The target is a MarR-type helix-turn-helix domain-containing protein from an unclassified Novosphingobium, and the sequence here may be just one domain of it. The site is mostly helical, with a short loop alongside.

Target sequence: MFGEPAWDMLLELFVMRMQGSRVRIKNACIAASVPATTALRWIGLLEEHGLIIRSDDTVDHRVRWIELTDQAFHTMYDLLLEQALNDRAAAAADEPGERARSSAGGRR

Starting antibody Fv: VH: EVQLLESGGGLVQPGGSLRLSCAASGFTISVGGMTWVRQAPGKGLEWVSSIYSIGDATYYADSVKGRFTISRDNSKNTLYLQMNSLRAEDTAVYYCAKNKVTRRGYAGLDLWGRGTLVTVSS VL: DIQMTQSPSSLSASVGDRVTITCRASQSISSWLNWYQQKPGKAPKLLIYAASSLQSGVPSRFSGSGSGTDFTLTISSLQPEDFATYYCQQNYNLYYTFGQGTKLEIK

The site runs along the target from Asp70 to Leu85, and also takes in Met18 and the stretch from Glu47 to Leu51. Antibody residues carry a VH or VL label and are numbered sequentially along each chain; unlabelled residues belong to the target. Each mutant is compared with the baseline, the best design so far. All structures and outcomes here are computed, not measured.

## VL Tyr92Trp

Is the predicted effect of VL Tyr92Trp on affinity positive, negative, or null?

Result: Positive. In CDR-L3, the tyrosine rests against target His49 and Gly50, while the tryptophan keeps only Gly50. A broader ring may cover the exposed backbone at glycine better, though the contacts alone don't explain the gain. This mutant becomes the baseline.

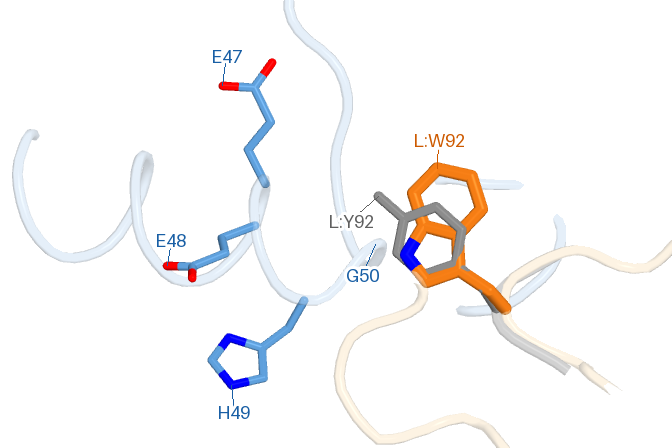
VL Tyr92Trp beside target Glu47, Glu48, His49 and Gly50, with the old side chain in gray, the new one in orange and target residues in blue. Dashes in these pictures mark polar contacts in a single prediction; the text counts only contacts that most of the models share.

## VH Tyr59Ala

Is VH Tyr59Ala expected to improve binding, or is it a liability?

Result: It's a major predicted liability. This CDR-H2 tyrosine lies against Asp70 and His74 and hydrogen-bonds to both. With alanine, no reliable bound arrangement emerges, probably because a methyl group can replace neither the ring nor its hydroxyl.

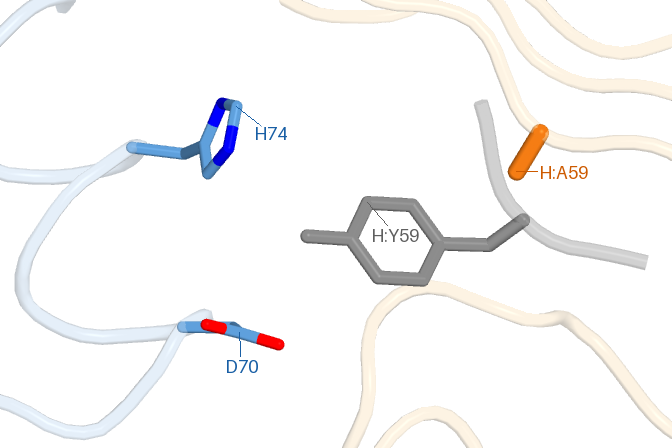
VH Tyr59Ala with target Asp70 and His74.

## VL Leu94Asn

Should VL Leu94Asn be considered a gain-of-binding variant?

Result: No, it loses a great deal of predicted binding. The CDR-L3 leucine sits against Asp70, Gln71 and His74, and the mutant cannot be placed with confidence. Those neighbors are polar, but their side chains also have carbon surfaces, which leucine may cover better than an amide does.

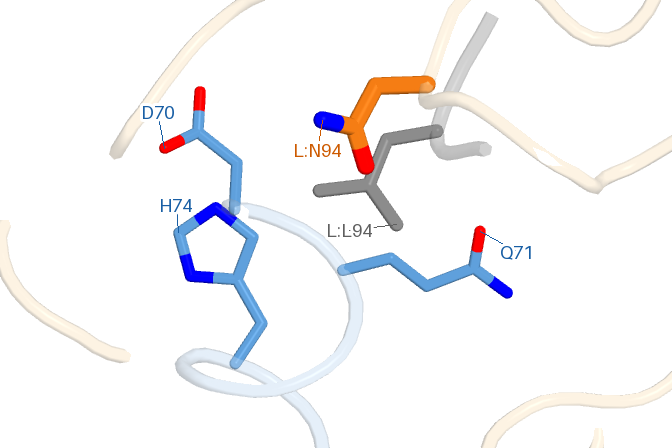
VL Leu94Asn with target Asp70, Gln71 and His74.

## VH Ser53Leu

With VH Ser53Leu, is modelled binding tightened or loosened?

Result: Greatly loosened, by the look of it. The serine in CDR-H2 tucks against Tyr77 and hydrogen-bonds to Asp78. Leucine yields no dependable model of the complex. It has no hydroxyl to offer the carboxylate, and its bulk may crowd the helix.

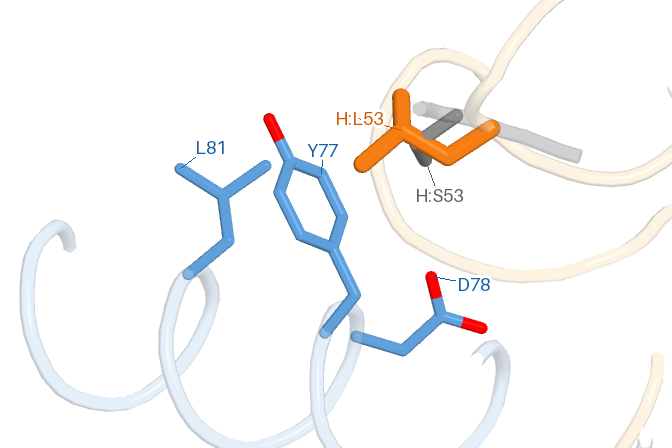
VH Ser53Leu with target Tyr77, Asp78 and Leu81.

## VH Tyr52Leu

Does VH Tyr52Leu have a positive, negative, or null effect on computed affinity?

Result: Strongly negative. This CDR-H2 tyrosine leans on His74, and with leucine the docking becomes uncertain. Hydrophobicity alone seems insufficient here: a flat aromatic ring likely fits the histidine better than a branched chain.

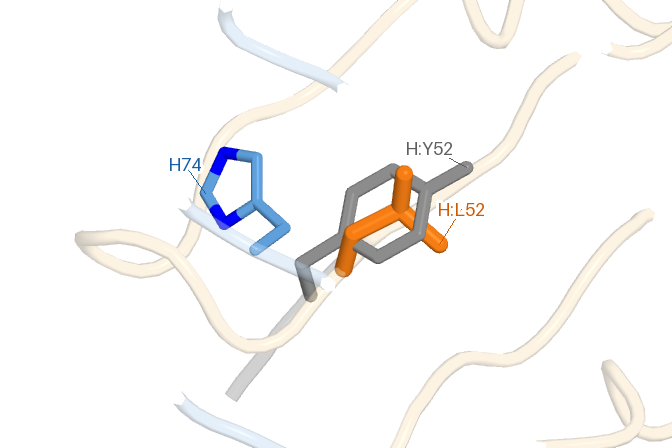
VH Tyr52Leu, overlaid on the baseline's pose, with target His74.

## VH Asn99Phe

Does VH Asn99Phe improve predicted binding, or is it a liability?

Result: It's a liability. Neither residue at this CDR-H3 position makes consistent contact with the target, so the cause is unclear. One possibility is that the bulky ring disturbs the shape of the loop.

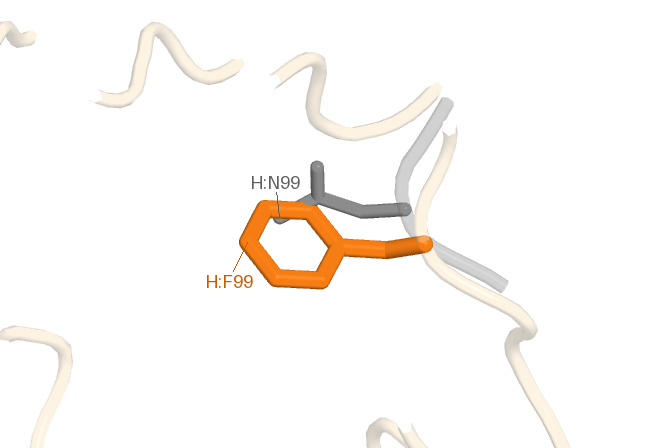
VH Asn99Phe, with no target residue near enough to show.

## VH Val101Thr

Do the predictions make VH Val101Thr a gain-of-binding variant?

Result: Yes, it gains predicted binding. Threonine is shaped like valine, with a hydroxyl in place of one methyl, and it keeps this CDR-H3 position against Leu79.

The new contacts appear across the interface: VL Trp32 meets Leu51 and Gln71, and VL Asn91 adds a hydrogen bond to Gln71. This suggests that the Fv settles a little differently on the target. The new baseline carries VH Val101Thr/VL Tyr92Trp.

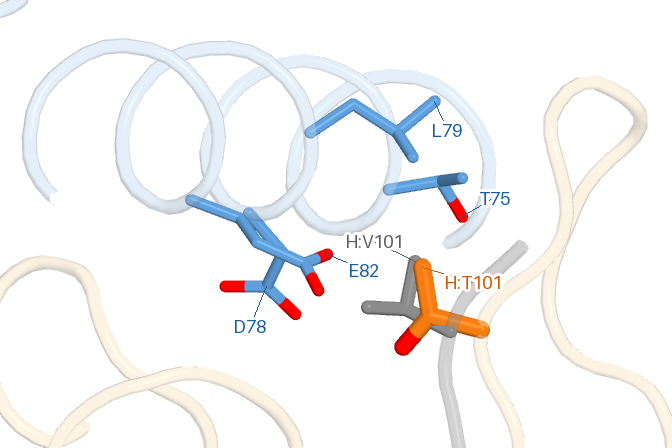
VH Val101Thr with target Thr75, Asp78, Leu79 and Glu82.

## VH Gly33His

Is binding expected to tighten or loosen with VH Gly33His?

Result: It looks set to loosen. Glycine and histidine at this CDR-H1 position both just graze Asp78. Elsewhere, VH Tyr59 stops packing against Asp70 and His74, and VL Asn91 loses a hydrogen bond to Gln71. The added side chain may nudge neighboring loops out of place while contributing little itself.

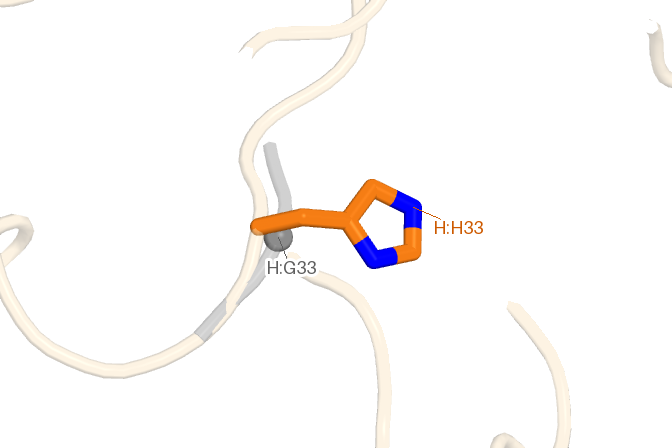
VH Gly33His, shown without target residues because none is close enough.

## VL Leu94Asn with VH Thr101

On the current baseline, is the predicted effect of VL Leu94Asn positive, negative, or null?

Result: Strongly negative. This time a bound pose is available to inspect. Asparagine touches Asp70 and Gln71, as leucine does, and even hydrogen-bonds to the Gln71 backbone. However, VL Trp32 loses its contact with Gln71, and VL Asn91 loses a hydrogen bond to it. The new polar contact apparently cannot make up for a poorer fit around that glutamine.

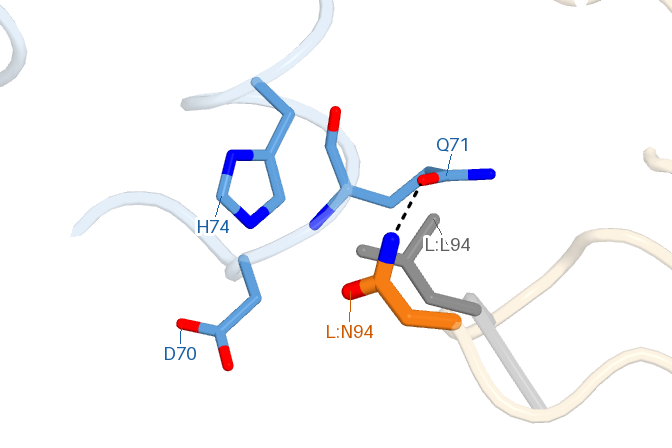
VL Leu94Asn in the VH Thr101 background, with target Asp70, Gln71 and His74.

## VL Ser30Leu

In the models, does VL Ser30Leu help binding, or is it a liability?

Result: It's a liability. The CDR-L1 serine hydrogen-bonds to His49, whereas leucine only brushes Glu47, Glu48 and Gly50, a poor chemical match given the glutamates.

Other contacts shift too. VH Val31 picks up Asp78, VH Ile54 reaches His74 and VH Arg104 meets His49. But VH Tyr59 loses its packing against Asp70 and His74 and its hydrogen bond to Asp70, which probably outweighs those additions.

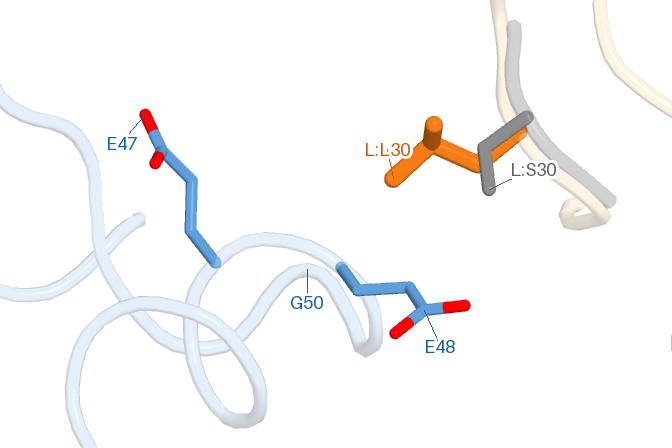
VL Ser30Leu with target Glu47, Glu48 and Gly50, the baseline binder overlaid on the mutant's pose.

## VH Ser53Ile

Should VH Ser53Ile count as a gain-of-binding variant?

Result: No, predicted binding drops sharply. Serine's contact with Tyr77 and hydrogen bond to Asp78 give way to a complex that cannot be modelled convincingly. Isoleucine and leucine branch differently yet fare alike, which points to a need for small size, a hydroxyl, or both.

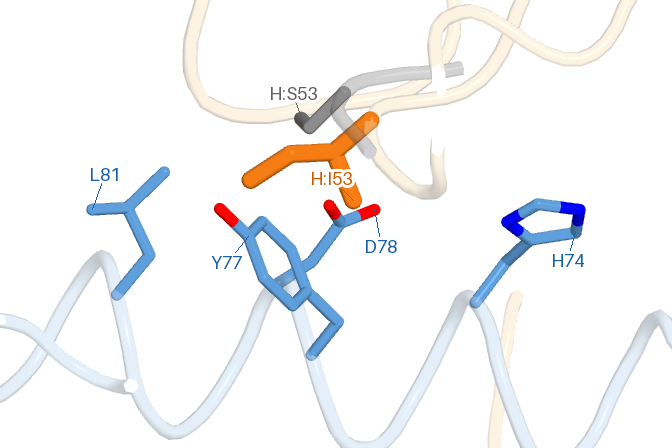
VH Ser53Ile, overlaid on the baseline's pose, with target His74, Tyr77, Asp78 and Leu81.

## VH Ala57Asp

With VH Ala57Asp, is predicted binding tightened or loosened?

Result: Seemingly neither. The CDR-H2 alanine only skims His74, while aspartate makes fuller contact with it. Any benefit may be offset by the cost of drawing a charged group away from water. The baseline keeps its alanine.

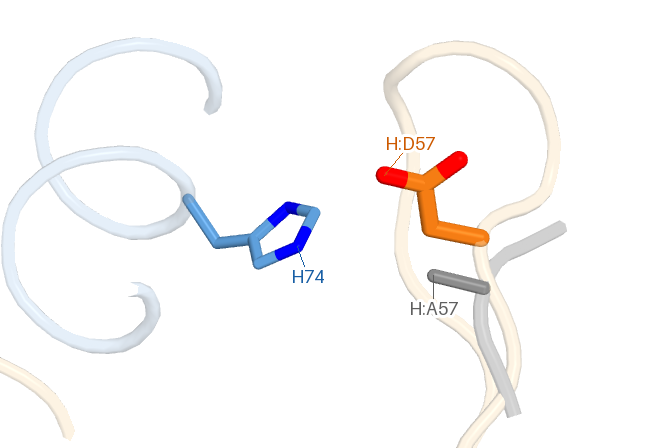
VH Ala57Asp with target His74.

## VL Trp92Lys

Is the modelled effect of VL Trp92Lys on affinity positive, negative, or null?

Result: Negative. In the current baseline, the tryptophan covers Glu48, His49 and Gly50, and its backbone hydrogen-bonds to Gln71. Lysine makes only glancing contact with these residues, despite a charge that could pair with Glu48.

VH Ile54 and VL Leu94 gain contact with His74, but VL Asn91 loses a hydrogen bond to Gln71. Taken with the tyrosine comparison, this suggests that a broad ring matters more here than a complementary charge.

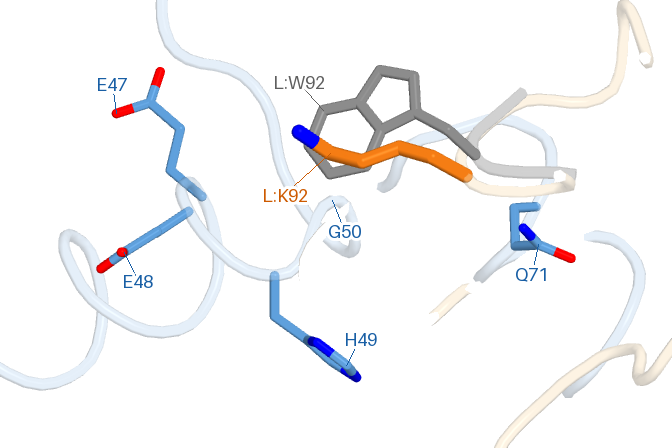
VL Trp92Lys with target Glu47, Glu48, His49, Gly50 and Gln71.

## VH Tyr106Asn

Is VH Tyr106Asn predicted to improve binding, or to be a liability?

Result: It's a severe liability in the model. This CDR-H3 tyrosine lies along Gln71, His74 and Thr75, hydrogen-bonding to the His74 backbone and to Asp78. Asparagine is left with a bond from its own backbone to Thr75, and VL Asn91 again loses a hydrogen bond to Gln71. The amide is probably too short to span the same stretch of helix.

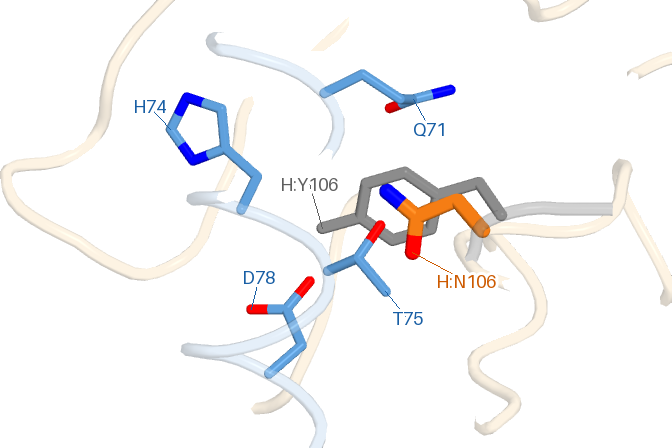
VH Tyr106Asn with target Gln71, His74, Thr75 and Asp78.

## VL Leu94Ala

Should VL Leu94Ala be considered a gain-of-binding variant?

Result: No, it is expected to lose much of its binding. Leucine rests on Asp70 and Gln71, and trimming it to alanine leaves no trustworthy pose. Since both a polar replacement and a small nonpolar one fare badly, the position seems to need hydrophobic bulk.

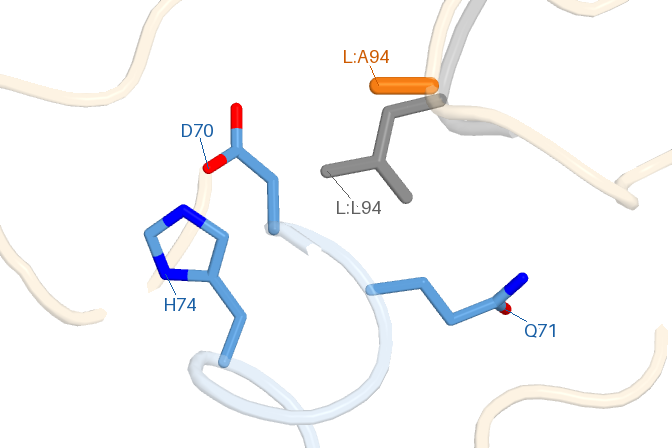
VL Leu94Ala, overlaid on the baseline's pose, with target Asp70, Gln71 and His74.

## What this target wants

The best design overall is VH Val101Thr/VL Tyr92Trp. Its predicted binding is far better than that of the starting Fv, though the modelled interface is only moderately confident.

Final sequence: VH: EVQLLESGGGLVQPGGSLRLSCAASGFTISVGGMTWVRQAPGKGLEWVSSIYSIGDATYYADSVKGRFTISRDNSKNTLYLQMNSLRAEDTAVYYCAKNKTTRRGYAGLDLWGRGTLVTVSS VL: DIQMTQSPSSLSASVGDRVTITCRASQSISSWLNWYQQKPGKAPKLLIYAASSLQSGVPSRFSGSGSGTDFTLTISSLQPEDFATYYCQQNWNLYYTFGQGTKLEIK

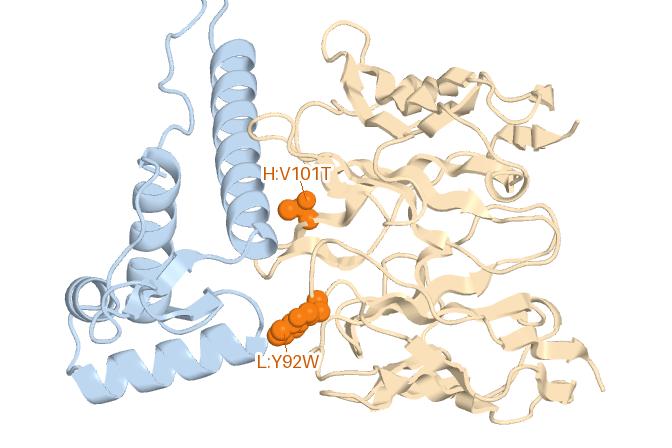
The final complex, with the target in pale blue, the binder in pale orange and the two mutated side chains as orange spheres.

The predictions favor aromatic rings around target His74: VH Tyr52, Tyr59 and Tyr106, the latter two also hydrogen-bonding to Asp70 and Asp78 respectively. They favor a small hydroxyl side chain at VH 53, facing Asp78, and another at VL 30, facing His49.

Broad coverage of Glu48 to Gly50 is best supplied by VL Trp92, and the surface of Asp70 and Gln71 by the nonpolar bulk of VL Leu94. Beside Leu79, threonine is preferred to valine at VH 101. VL Trp32 and Asn91 contact Gln71, while VH Ile54 meets Met18, Phe73 and Tyr77, although no mutant tests those positions directly.

The changes to avoid, by these predictions, are removing the key rings, swapping the two serines for larger hydrophobic residues, shrinking VL Leu94 or making it polar, and adding bulk at VH 33 or VH 99. Above all, judge a new contact by what happens around it, since several mutants gain one while giving up contacts at VH Tyr59 or around target Gln71.